Designing a minibinder against a bacterial CHY-type domain-containing protein

The target was a CHY-type domain-containing protein from bacteria.

Target sequence: MILGIETDVCGRCTHYHNENDIAALQCNQCKQYYACFKCHDQMCDHRFVPMNTENSKPVMCGKCKNFLTYEQYQQYKCPFCLASFNPRCALHKNIYFK

Starting binder sequence: SRALIRQIRRVIRVLKAQPNPNRELLRLLEEFLRLVIREAGDDTNAAVERKLQLLQDIFRYVLAQPDVVRREAIRLNRAFRRAHPRFFPGYNQ

Folding the sequences together gives this model.
Amino acid sequence: MILGIETDVCGRCTHYHNENDIAALQCNQCKQYYACFKCHDQMCDHRFVPMNTENSKPVMCGKCKNFLTYEQYQQYKCPFCLASFNPRCALHKNIYFK
Amino acid sequence: SRALIRQIRRVIRVLKAQPNPNRELLRLLEEFLRLVIREAGDDTNAAVERKLQLLQDIFRYVLAQPDVVRREAIRLNRAFRRAHPRFFPGYNQ
Repeated sequence: MILGIETDVCGRCTHYHNENDIAALQCNQCKQYYACFKCHDQMCDHRFVPMNTENSKPVMCGKCKNFLTYEQYQQYKCPFCLASFNPRCALHKNIYFK
Repeated sequence: SRALIRQIRRVIRVLKAQPNPNRELLRLLEEFLRLVIREAGDDTNAAVERKLQLLQDIFRYVLAQPDVVRREAIRLNRAFRRAHPRFFPGYNQ
């Protein structure tokens, strides 16, 4: 399940609603997948904490609901359902990944 | 589910105590309460997705609310996740 604000079934939220804004991100503190860090920070009593890029699956594909490693996500294409992710999320990589 | 119902009722109480309560937010909270009561114990994907959709619609209005309402809505998010641990595993904060 993807948490967020006005989020559709694929994880497109009020902040990011382009067709390929379907990557959900795991907060390392609460361990839940949110549509984006802005949704998380508005719905939680803490700021988004980045996930480690090793030994973790910090991304969920909003289309097929499979969990992705950081390495898999960096292709900006789901390896399971072939859906495209928005590469502009790389502008926020220091929020999501450490 | 009892903790979730109690928290929904608390958010409604706090919202109604405000000078000019947002009517659409109140309507969504009351609809959420009715849905949670009606579908108590229904842990199917479809049932949880319906409740989740309402919770997410509620949060559309929460950002503009006074801090006392916002804090109770944040607690509502936690109560919802705790009511559905199969769908929200891991450590909840």

All structures and outcomes described here were computed predictions, and none was tested by experiment.

The first candidate changed binder phenylalanine 88 to tryptophan. Its bond with the target was predicted to be weaker than that of the parent, meaning the best design so far, here the starting sequence. Phe88 sat in a loop and rested against target Met1, Leu3 and Gln32. The larger double ring of tryptophan may have fitted poorly there, but the candidate could not be placed reliably on the target.

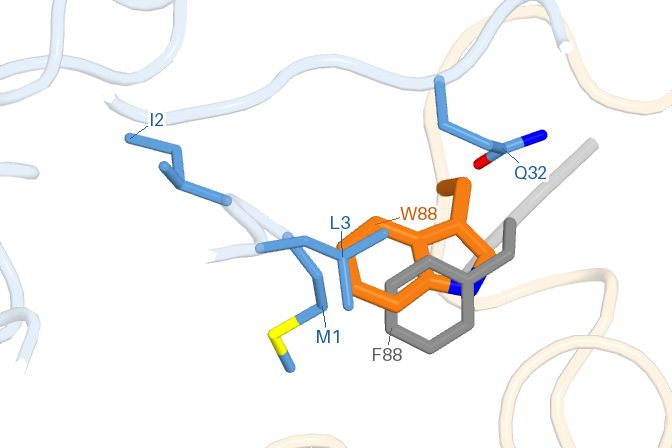
Phenylalanine 88 to tryptophan, overlaid on the parent's pose, with the old side chain in gray, the new one in orange, and target Met1, Ile2, Leu3 and Gln32 in blue. Here and below, any dashes link polar atoms that lie close in one sampled model; the text counts only contacts that most of the models share.

Mutating isoleucine 74 to tyrosine together with phenylalanine 88 to valine yielded a far looser predicted binder. Ile74, in the binder's fourth helix, had lain against target Met43, Cys44 and Asp45. Tyrosine added bulk there, while valine removed the aromatic ring from the loop. No dependable arrangement of the complex emerged, and either mutation could have been responsible.

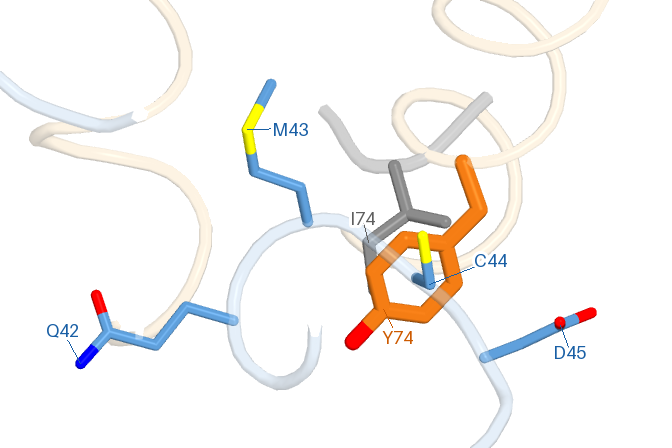
Isoleucine 74 to tyrosine, with target Gln42, Met43, Cys44 and Asp45.

Changing phenylalanine 59 to valine and glutamine 93 to arginine was predicted to make the design bind far worse. Phe59, in the third helix, had touched both Ile5 and Met43 of the target, whereas the binder's terminal Gln93 only grazed target Gln29, Cys30 and His46. Shrinking a hydrophobic side chain that spanned two partners seemed the likelier cause, but the mutations were not separated and the new contacts were uncertain.

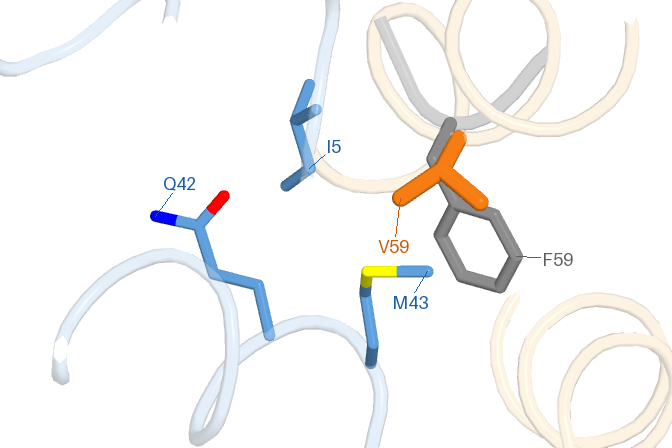
Phenylalanine 59 to valine, overlaid on the parent's pose, with target Ile5, Gln42 and Met43.

With arginine 81 mutated to leucine, predicted binding was far better. In the fourth helix, Arg81 had leaned on target Leu3 and Gln32, and leucine kept only the Leu3 contact. Elsewhere, binder Leu52 also reached Leu3, while target Gln32 gained a contact with binder Tyr91 and a hydrogen bond with the Phe88 backbone. Hydrogen bonds from binder Asn77 to target Tyr34 and from binder Asn92 to target Gln32 were lost. A nonpolar neighbor probably suited Leu3 better than a charged one, which is costly to shield from water. This candidate became the parent.

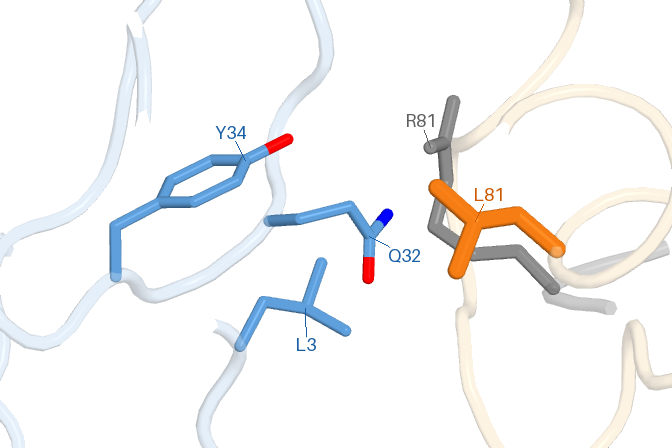
Arginine 81 to leucine, with target Leu3, Gln32 and Tyr34.

In the candidate changing isoleucine 74 to leucine, the modelled bond with the target was far weaker than in the parent. Its position on the target was unresolved, so the fate of the contacts with target Met43, Cys44 and Asp45 was unknown. These two side chains have the same atoms but branch at different carbons, which suggested that shape mattered here beyond hydrophobicity.

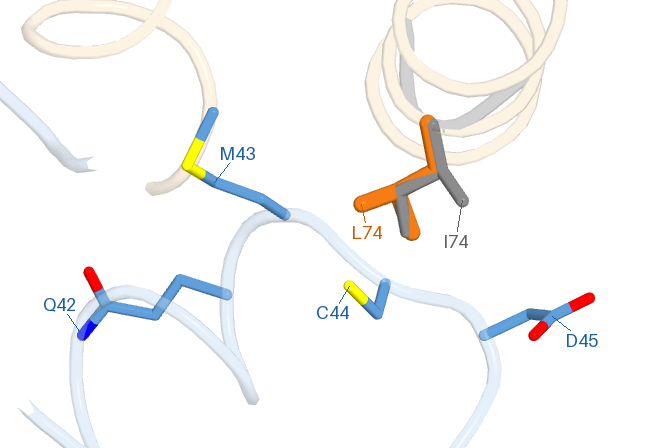
Isoleucine 74 to leucine, overlaid on the parent's pose, with target Gln42, Met43, Cys44 and Asp45.

Phenylalanine 59 to methionine, applied to the same parent, yielded a much looser binder in the prediction. Methionine still met target Met43 but no longer reached target Ile5, and binder Leu63 lost its own contact with Ile5. A new hydrogen bond from binder Gln93 to target Gln29 did not compensate. The broad, rigid ring apparently covered this hydrophobic patch better than a flexible chain could.

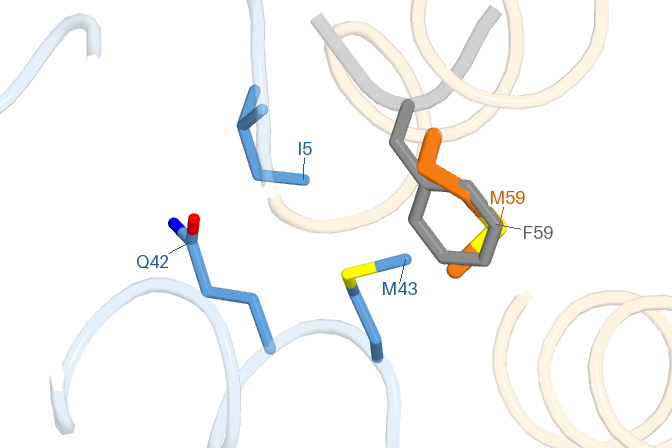
Phenylalanine 59 to methionine, with target Ile5, Gln42 and Met43.

Mutating isoleucine 74 to phenylalanine was expected to make the design bind worse. The ring retained the contacts with target Met43, Cys44 and Asp45, but binder Leu52 parted from target Leu3 and binder Leu63 from target Ile5. Accommodating the larger residue may have shifted the binder enough to loosen its third helix.

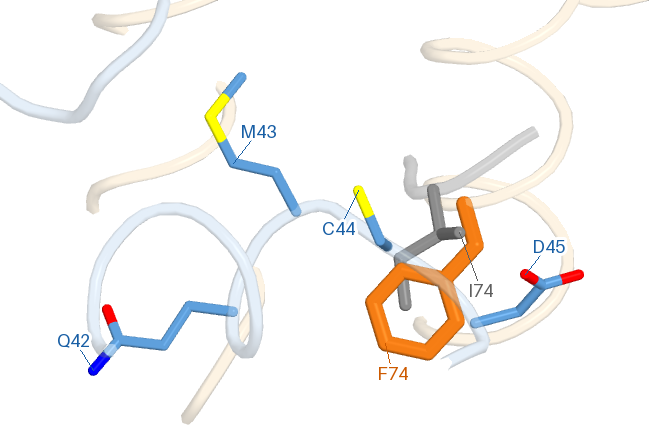
Isoleucine 74 to phenylalanine, with target Gln42, Met43, Cys44 and Asp45.

Under the mutation of tyrosine 91 to glutamine, computed binding was far worse. This loop tyrosine had lain against target Cys30 and Gln32, whereas glutamine made a hydrogen bond to the Cys30 backbone. Binder Asn77 regained its bond to target Tyr34, but the Leu52 contact with target Leu3 and the Phe88 backbone bond to target Gln32 disappeared. The aromatic surface probably seated the loop in a way the new polar contact could not.

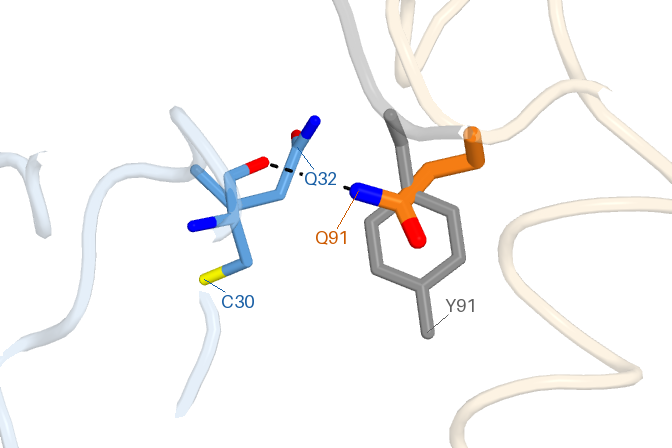
Tyrosine 91 to glutamine, with target Cys30 and Gln32.

In the asparagine 77 to threonine candidate, the predicted bond with the target was about as strong as in the parent. Both small polar residues, projecting from the fourth helix, touched target Met43 and hydrogen-bonded to its backbone, which may explain the tolerance. Binder Leu63 lost contact with target Ile5 at no evident cost. The mutation was not carried forward.

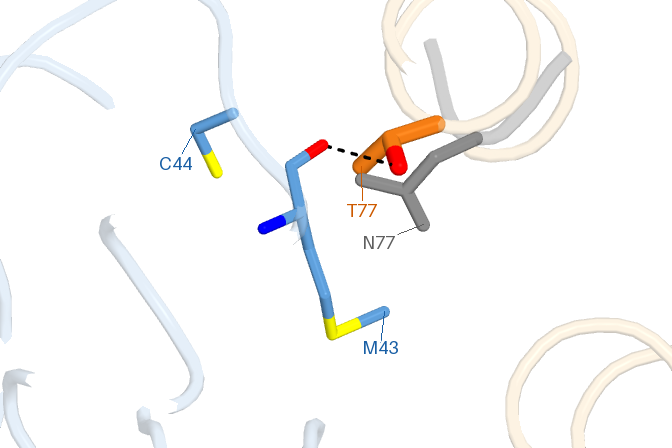
Asparagine 77 to threonine, with target Met43 and Cys44.

Changing glutamate 49 to isoleucine yielded a binder predicted to be roughly equivalent to the parent. Either side chain at this third-helix position rested against target Met1, so the extra hydrophobicity seemed to add little. Binder Gln93 gained a hydrogen bond to target Gln29, while the Phe88 backbone lost its bond to target Gln32. The parent kept Glu49.

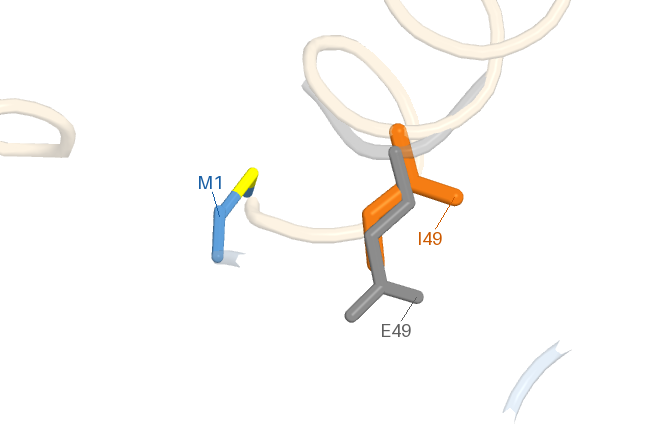
Glutamate 49 to isoleucine, with target Met1.

The mutation of proline 89 to glutamine made the design bind far worse in the prediction. The backbone of Pro89 had hydrogen-bonded to target Gln32, and the candidate had no trustworthy placement for comparison. Because proline restricts backbone rotation, it may have held the binder's loop in a shape suited to the target.

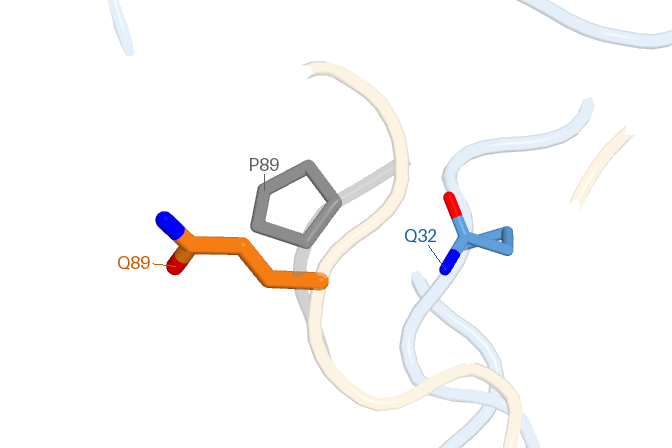
Proline 89 to glutamine, with target Gln32.

With phenylalanine 88 changed to proline, modelled binding was far worse. The geometry of the complex was again uncertain, leaving only a chemical inference. Proline lacked the aromatic ring that had touched target Met1, Leu3 and Gln32. It also constrained the backbone and removed its amide hydrogen, at a position that had hydrogen-bonded to Gln32.

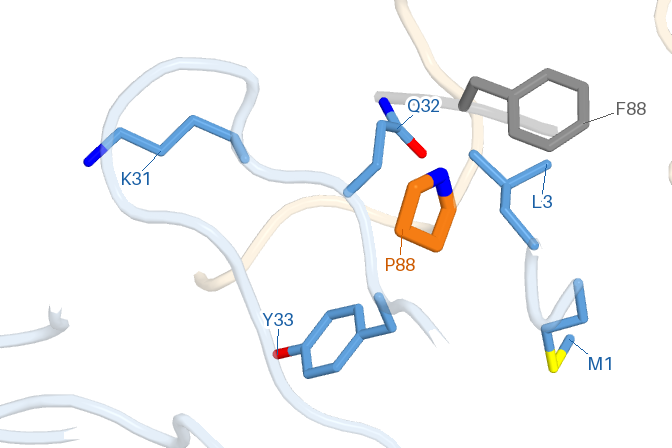
Phenylalanine 88 to proline, with target Met1, Leu3, Lys31, Gln32 and Tyr33.

In the candidate changing phenylalanine 87 to leucine, the bond with the target was predicted to be stronger than in the parent. Leucine preserved this loop position's contact with target Met1, and binder Asn77 recovered its hydrogen bond to target Tyr34. A smaller hydrophobic residue seemed sufficient for Met1 and may have let the nearby interface settle more comfortably. This candidate, carrying Leu81 and Leu87, became the parent.

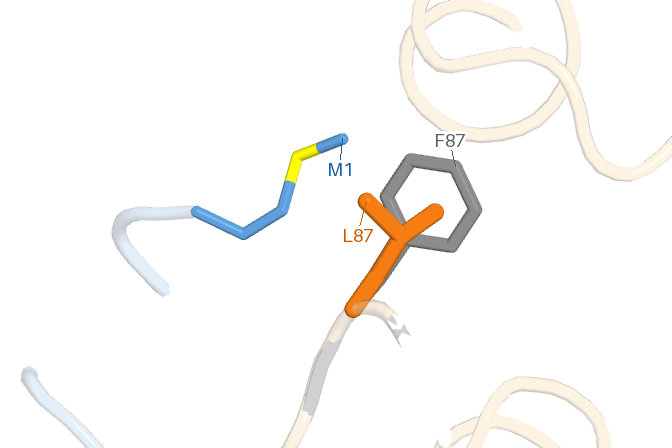
Phenylalanine 87 to leucine, with target Met1.

Aspartate 57 to arginine and leucine 63 to alanine, applied together in the third helix, yielded a tighter predicted binder. Position 57 had no lasting contact with the target before or after. Leu63 had touched target Ile5 and Gln42, whereas alanine only brushed Gln42. Binder Gln56 gained a hydrogen bond to the backbone of target Thr7, perhaps through a small adjustment of the helix. The mutated residues' own contacts did not explain the gain, and neither could be credited alone. Both were carried into the new parent.

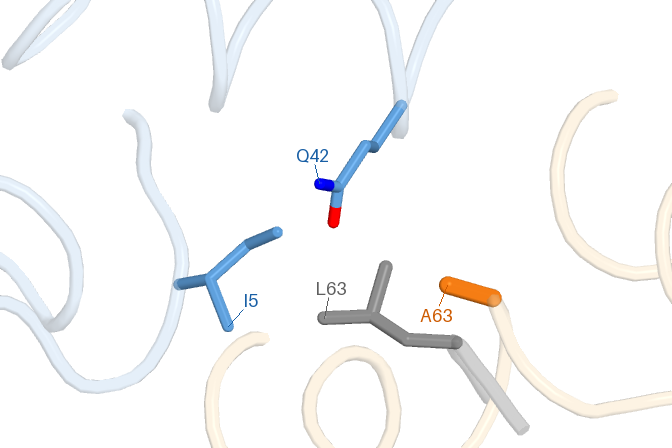
Leucine 63 to alanine, with target Ile5 and Gln42.

Mutating phenylalanine 59 to proline was computed to make the design bind far worse. Proline touched target Ile5 and made a backbone hydrogen bond to target Gln42, but gave up target Met43. Binder Ile74 also lost Met43, Asn77 lost its bond to that residue's backbone, and Phe88 lost its backbone bond to target Gln32. Besides removing the aromatic ring, proline probably distorted the third helix.

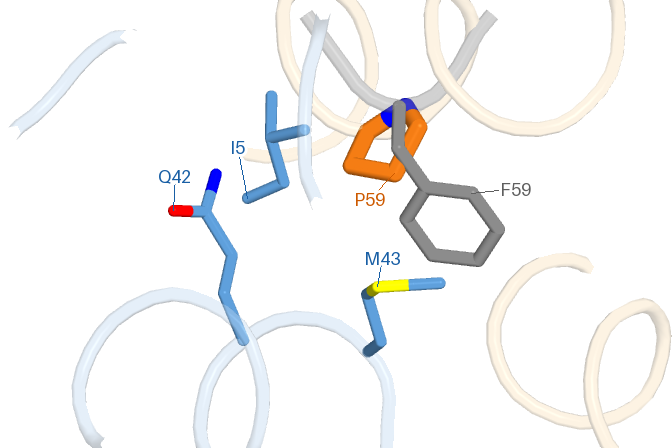
Phenylalanine 59 to proline, with target Ile5, Gln42 and Met43.

Under the paired mutations of asparagine 45 to glutamate and proline 89 to asparagine, predicted binding was far worse. Asn45, in the third helix, had made no consistent target contact, and glutamate only skimmed target Met1. Asn89 kept the backbone hydrogen bond to target Gln32, so the contacts did not account for the decline. A more flexible loop would fit both replacements of Pro89, although Glu45 may also have contributed.

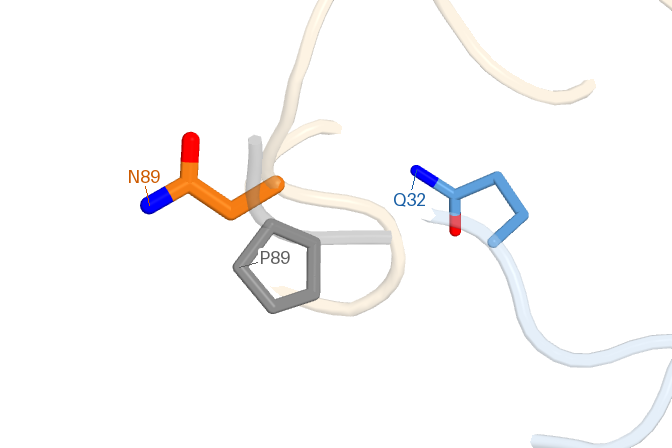
Proline 89 to asparagine, with target Gln32.

The best design overall combined aspartate 57 to arginine, leucine 63 to alanine, arginine 81 to leucine and phenylalanine 87 to leucine. It was predicted to bind far better than the starting design.

Final binder sequence: SRALIRQIRRVIRVLKAQPNPNRELLRLLEEFLRLVIREAGDDTNAAVERKLQLLQRIFRYVAAQPDVVRREAIRLNRAFLRAHPRLFPGYNQ

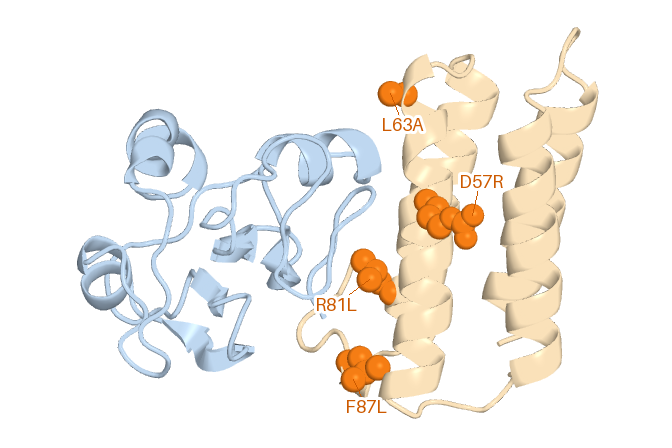
The whole final complex, with the target in pale blue, the binder in pale orange, and side chains that differ from the start as orange spheres.

The predictions favored well-fitted hydrophobic side chains over target Met1, Leu3, Ile5 and Met43. In the binder's helices, this meant phenylalanine at 59 to span Ile5 and Met43, isoleucine at 74 against Met43 and its neighbors, and leucine in place of arginine at 81, joining Leu52 on target Leu3. In the binder's terminal loop, they favored leucine at 87, phenylalanine at 88, proline at 89 and tyrosine at 91, the last three gathered around target Gln32.

Polar contacts completed the modelled interface. Binder Gln56 hydrogen-bonded to the target backbone at Ile2, Glu6 and Thr7, and binder Arg60 formed a salt bridge with target Glu6, though neither position was varied. Binder position 77 accepted asparagine or threonine, position 49 accepted glutamate or isoleucine, and Arg57 and Ala63 were favored as a pair. The predictions argued against giving up the aromatic residues at 59, 88 or 91, enlarging 88 to tryptophan, replacing Pro89, introducing proline at 59 or 88, and altering the size or even the branching of Ile74.